# Designing a minibinder for a Pseudomonas DUF5064 protein

The target is a DUF5064 domain-containing protein from Pseudomonas.

Target sequence: MYADIKAKLGVPVEVLEPEIVEEAVPPVSKYAEGHLHRANKVASEGRPVYVVDMYYEIRQDPVEGPMLSVRIVGNCNNKDFEEKFELHRDTAYNFGSVATRAAAKHGIPINNGLIMRNHKEYDLMFADIRKKLELRSGDAVDLAHLDKDGL

Starting binder sequence: MSEDEKFEKLKKDVKEIKKEYRKDVKELKEKKGENITYDEVQNLFEKLVDKVIEALEKYFPGIDPNLFPFLIILFLFPDPFSEPVKLFLQ

Computed backbone of the complex, before any changes:
């Protein structure tokens, strides 16, 4: 009876639940091949105002072979920054686990974005990197590359 | 503790975490030689990432976990530790 009446009247589920958490503007995340963009335009606790653009490409070094070249450009709380680095092919494989591991550490299923909102853009970027480097999990690692990258 | 002191302690902890990772890789190399796979190294790297997240939460509780991928990347790969990381923790 009660359940039937609620369905017929179209009562929202929220009527019986605590208020929806007010989050003014969620962080923005956009991915296109070679470019990951993230931004947060409204400061909150633990979340500064920022814009970050990560650009990557695979550079063929005549001596070292394929290198992942990364350039991170952004602004955080009105301060500009830029960071550049390159990783050898074998080190770049590890690069892909960071977002997945952060989500797992916080107890979030891969499909749940509540805390790790927009993590799928990281996953798309990491998959593209591994594809371009032709890396497979069962392949042998060149440990000299890990040493050279200081990891 | 001031934010500067927290950041310096975080940097020190991350340096120790990286040393532990390098020790673990060296031990794996001694056991398996040239047949180490990406999966095996990645398991050790995931342990490293877990410890870096724990260190971030220790000194900066309440930080938005959506920032962790950038923070971890910036701590691990630029040499010395990236100063842009400090901007995100202030």

All structures and binding effects here are computed estimates that only experiments could confirm.

## The binder's second and third helices

Do Pro65Glu and Phe77Tyr make the starting binder better, worse or equivalent? Equivalent, by prediction, so the start remains the current lead. In helix 3, Glu65 gives up proline's contact with target His106. Phe77 lies among target Phe85, Leu87, Thr91, Phe95 and Leu151; tyrosine keeps only Phe85 but hydrogen-bonds to the target's Lys84 backbone. New polar contacts, including a salt bridge from binder Asp50 to target Lys105, may offset the lost packing.

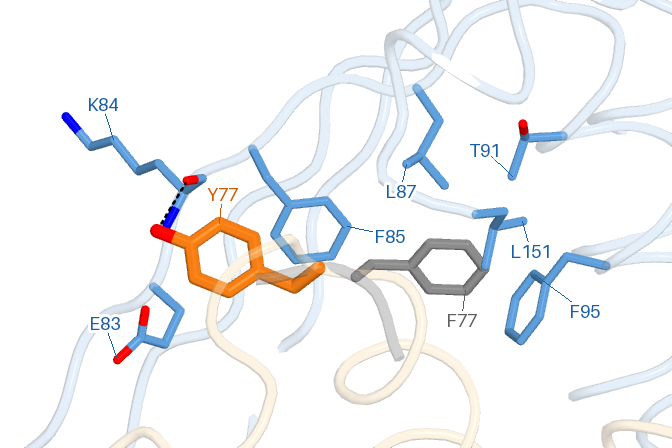
Phe77Tyr near target Lys84, Phe85 and Phe95, with the old side chain gray, the new one orange and target residues blue. Dashes in these pictures mark polar contacts in a single prediction; only those that persist from model to model count as bonds in the text.

What's the verdict on Asp50Ala with Asp64Asn? Very unfavourable: predicted binding is far weaker, and the lead stands. Asp50 in helix 2 forms a salt bridge with target Arg101, and Asp64, in a loop, forms one with target Arg47. The neutral replacements lose both, and Asn64 also loses the backbone hydrogen bond to target Gly46. Removing acids that face arginines plausibly explains the drop.

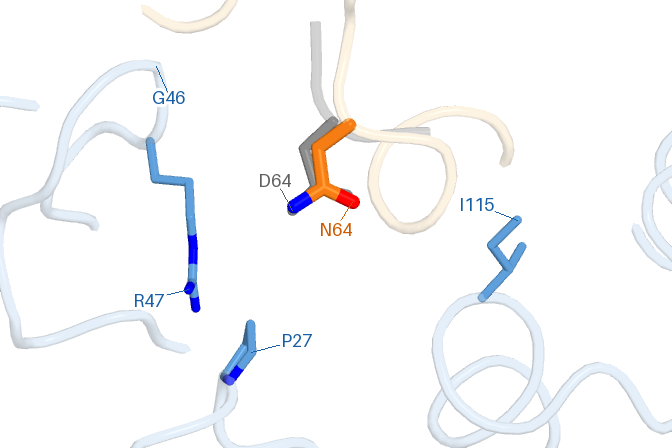
Asp64Asn beside target Gly46 and Arg47.

Is a design with Phe45Tyr and Asp50Glu worth synthesizing for tighter binding? Probably not; predicted binding looks unchanged, and neither change is kept. Tyr45 in helix 2 still touches target Asn94 and Leu151, trading Val98 for a hydrogen bond to the Phe95 backbone. Glu50 finds no lasting partner, which suggests that the bridge to target Arg101 is dispensable in this design.

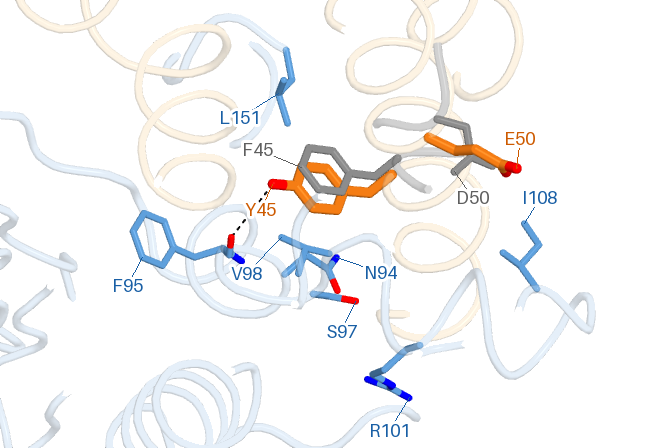
Phe45Tyr and Asp50Glu near target Asn94, Phe95, Val98 and Arg101.

Do Glu46Asn and Pro84Thr sacrifice binding strength? No, predicted strength improves, and this design becomes the current lead. Asn46 in helix 2 stays against target Arg101 and adds a hydrogen bond to Ser97. Thr84 in helix 4 keeps proline's contact with target Phe81 and hydrogen-bonds to Glu83, which proline has no donor to do. Either change, or both, could account for the gain.

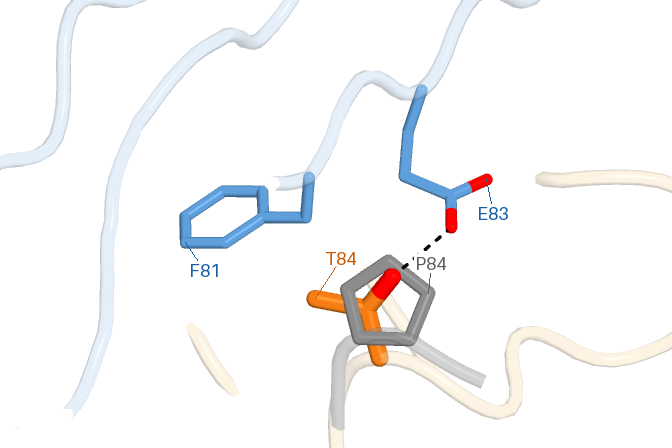
Pro84Thr beside target Phe81 and Glu83.

## The loop at binder position 36 and the target's helical face

Do Ile36Gln and Pro69Thr give a better, worse or equivalent binder? A worse one in the model, so both are dropped. Gln36 preserves the loop's backbone hydrogen bond to target Val141 and its contact with Leu143. In helix 3, Pro69 nestles among target Val98, Ala99, Ala102 and Tyr122, whereas threonine reaches only Ala99 and Tyr122. Poorer filling of this largely nonpolar patch is a plausible cause.

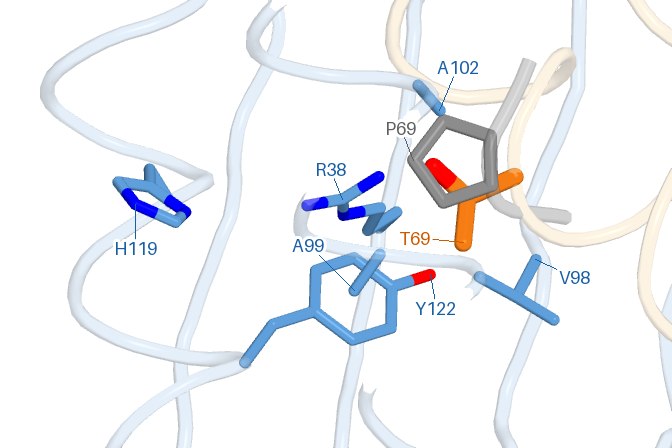
Pro69Thr among target Val98, Ala99, Ala102 and Tyr122.

What's the verdict on Phe45Asn with Glu54Trp? Unfavourable, with weaker predicted binding and no new lead. The small, polar Asn45 retains target Asn94 but loses Val98 and Leu151. Farther along helix 2, Trp54 gives up glutamate's salt bridge to target Lys105 and makes no stable contact in return. Either loss could be responsible.

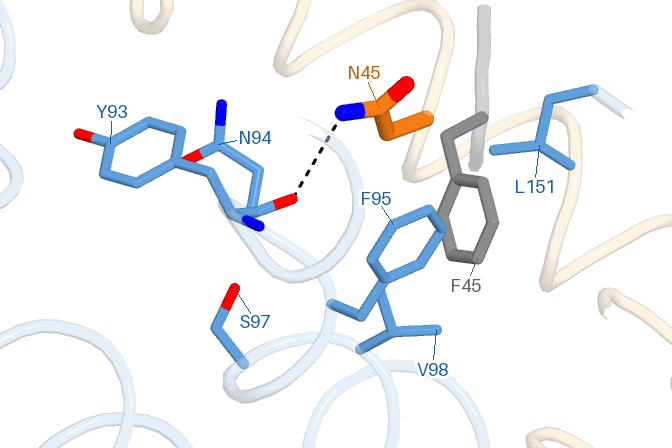
Phe45Asn near target Asn94, Val98 and Leu151.

Would Ile36Met with Ile63Val be worth making for a tighter complex? Probably not, as computed binding is about the same; the lead is retained. Met36 keeps the backbone bond to target Val141 and the contact with Leu143, and now also leans on Val141. Loop position 63 only grazes target Gly46 with either side chain, so there is little to gain or lose.

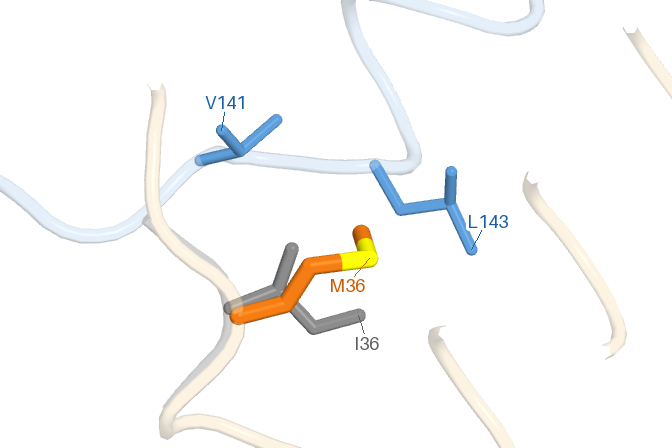
Ile36Met beside target Val141 and Leu143.

## The target's strands

Do Ile53Leu and Phe88Trp cost binding strength? Yes, the model predicts a loss, and both are set aside. Leu53 in helix 2 holds target Ala102 and Lys105 but lets go of Arg101. Phe88 in helix 4 rests on target Tyr50, Val52, Cys76 and Phe81. Tryptophan reaches target Ile72 but leaves Tyr50 and Val52, suggesting that the larger ring fits differently and perhaps less well.

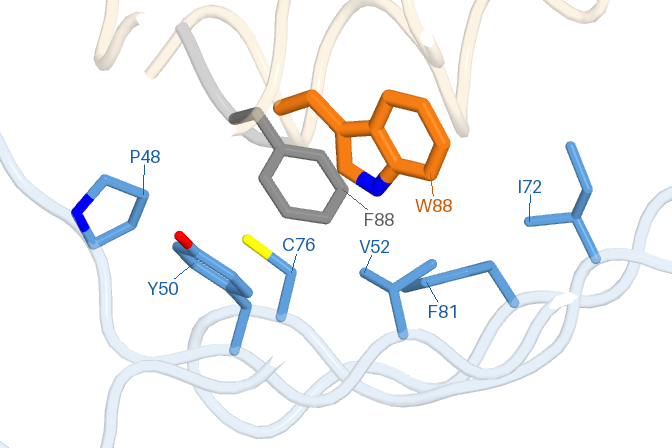
Phe88Trp among target Tyr50, Val52, Ile72, Cys76 and Phe81.

Is the binder better, worse or equivalent with Leu74Gly and Phe88Leu? Worse, by prediction, leaving the lead in place. Leu88 touches only target Cys76, and Gly74 loses leucine's contact with target Glu83. Both changes remove nonpolar bulk, and glycine may also loosen helix 3.

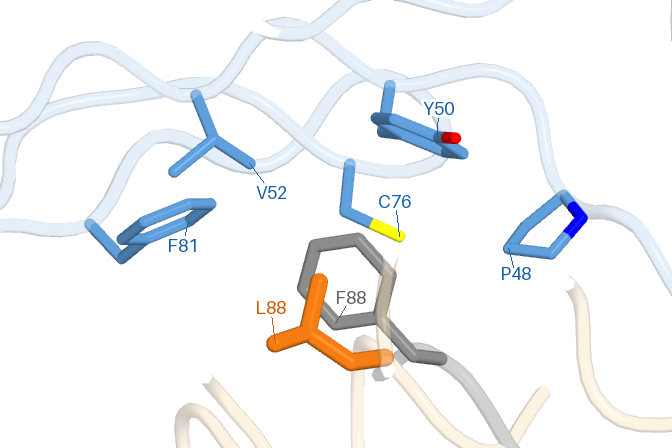
Phe88Leu near target Tyr50, Val52, Cys76 and Phe81.

What's the verdict on Val41Glu with Asn66Glu? Favourable: predicted binding improves, and both changes enter the current lead. Glu41 in helix 2 keeps target Leu146 and exchanges contact with Val141 for a hydrogen bond to Asn94. In helix 3, Glu66 stays against target Pro27 and trades asparagine's hydrogen bond to Asn118 for a salt bridge to Arg38 and a hydrogen bond to Tyr50. Its backbone also bonds to that arginine. Both acids find suitable partners, though their contributions cannot be separated.

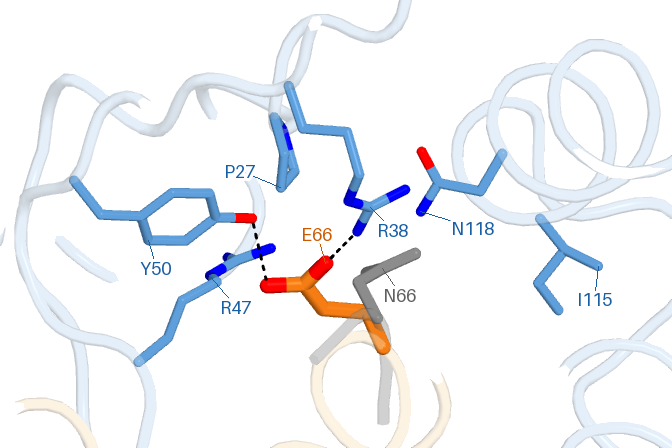
Asn66Glu near target Pro27, Arg38, Tyr50 and Asn118.

## Around target His106 and the flanking contacts

If tighter binding is the goal, are Glu57Asn and Gly62Thr worth synthesizing? Probably not; modelled binding hardly moves, and neither is adopted. The shorter Asn57 in helix 2 loses glutamate's hydrogen bond to target His106. Thr62, in the following loop, settles against target Glu45, which glycine only brushes. These effects may be minor or may cancel.

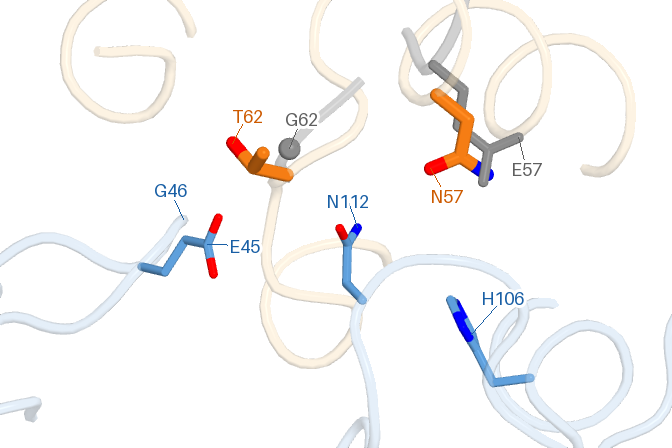
Gly62Thr and Glu57Asn near target Glu45, Gly46 and His106.

Do Val49Thr and Phe68Ala sacrifice strength? Yes, predicted binding weakens, so the lead holds. Thr49 in helix 2 is about valine's size and still lies against target Arg101. Phe68 in helix 3 rests on target His106, which alanine scarcely reaches. Removing that ring seems the likelier cause, although threonine's added polarity could contribute.

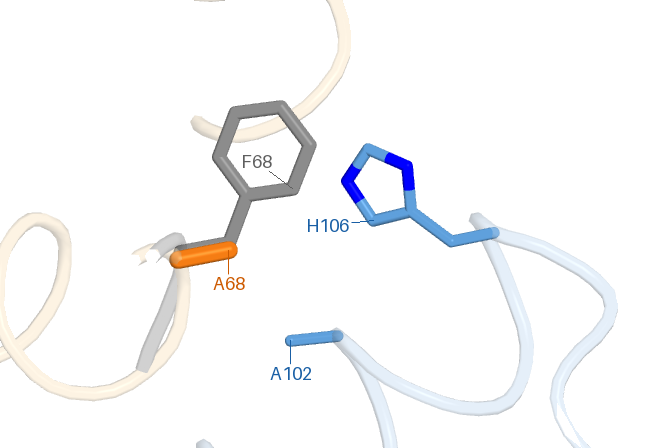
Phe68Ala beside target Ala102 and His106.

How do Leu74Asp and Phe88Tyr compare with the current lead: better, worse or equivalent? Far worse in the prediction, and both are discarded. Asp74 puts a negative charge near target Glu83, where leucine makes only glancing contact. Tyr88 keeps target Phe81 but loses Tyr50, Val52 and Cys76. Charge repulsion and a hydroxyl poorly suited to this nonpolar site may add up.

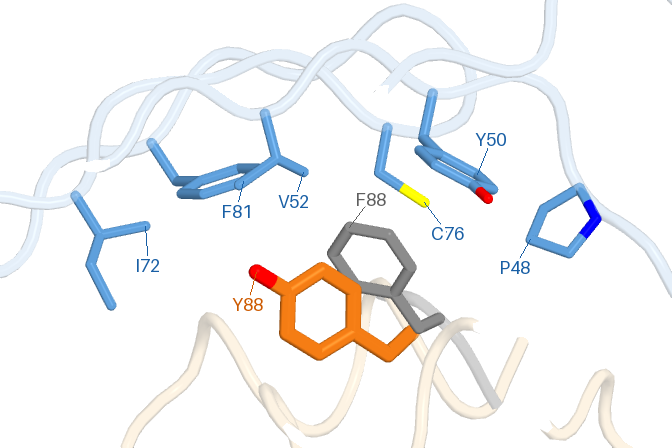
Phe88Tyr near target Tyr50, Val52, Cys76 and Phe81.

What's the verdict on Glu54Asp with Leu87Tyr? Neutral: expected binding is about the same, and the lead stays. Asp54, though shorter, keeps the salt bridge to target Lys105. Tyr87 in helix 4 meets target Cys76, Lys79 and Phe81 just as leucine does. Each replacement appears to do its predecessor's job.

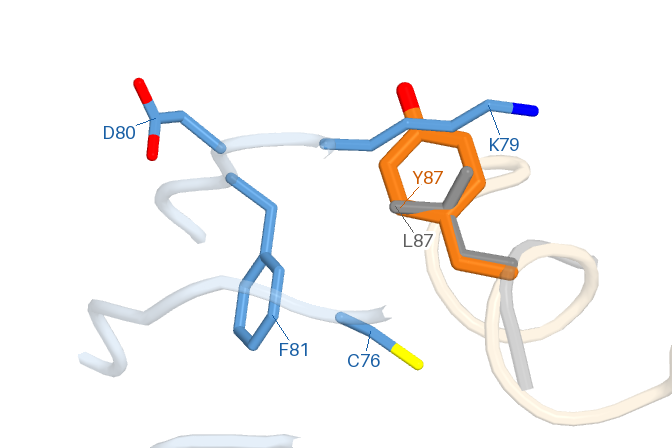
Leu87Tyr against target Cys76, Lys79 and Phe81.

Are Tyr38Ala and Leu76Thr worth making for tighter binding? Probably not; predicted binding is essentially unchanged, so neither is carried forward. At the start of helix 2, Ala38 loses tyrosine's hydrogen bonds to target Arg89 and Asp90 and some of its packing. It still touches target Tyr93, Leu135 and Ser137 and keeps its backbone bonds to Ser137 and Asp139, which may explain the tolerance. Position 76 in helix 3 only skims target Leu151 either way.

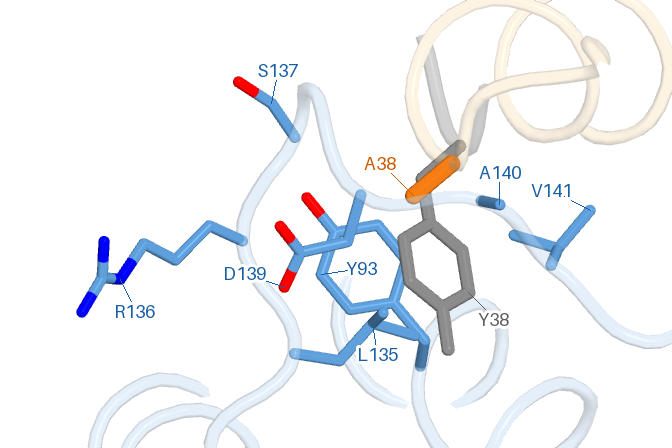
Tyr38Ala near target Tyr93, Leu135, Ser137 and Asp139.

## The whole interface

The best design combines Val41Glu, Glu46Asn, Asn66Glu and Pro84Thr. It is predicted to bind far better than the start, with a confidently modelled interface.

Final binder sequence: MSEDEKFEKLKKDVKEIKKEYRKDVKELKEKKGENITYDEEQNLFNKLVDKVIEALEKYFPGIDPELFPFLIILFLFPDPFSETVKLFLQ

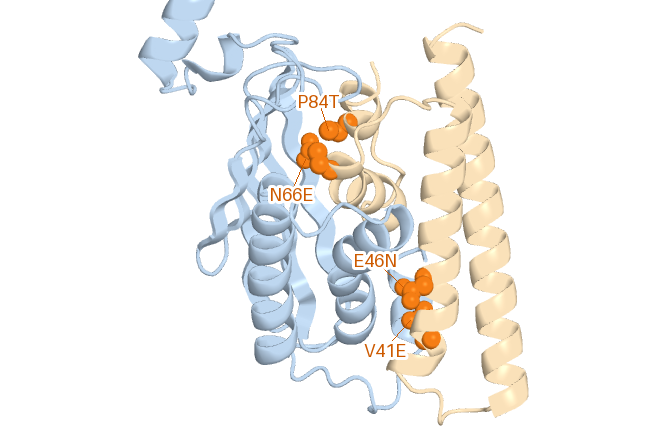
The final complex, with the target pale blue, the binder pale orange and side chains that differ from the start as orange spheres.

What does this target want from a binder? Changes came in pairs, so each preference is an inference. The predictions favor a well-fitted nonpolar core: binder Phe88 on the target's strands, an aromatic ring at 45 beside target Asn94 and Leu151, Phe68 against target His106, and Pro69 against target Ala99 and Tyr122. Binder Phe70, Ile73 and Phe77 extend this core.

Around it, they favor acids facing positive charges: binder Asp64 at target Arg47, Glu66 at target Arg38, and either acid at 54 for target Lys105. Hydrogen bonds from binder Glu41 to target Asn94 and from Thr84 to target Glu83 accompany the gains, as does Asn46 beside target Arg101. Binder positions 36 and 38 grip the target's loop through backbone bonds that survive the side-chain changes tried.

The predictions argue against replacing binder Phe88, shrinking the rings at 45 or 68, neutralizing Asp50 and Asp64 together, and putting glycine or an acid at binder position 74, next to the target's Glu83.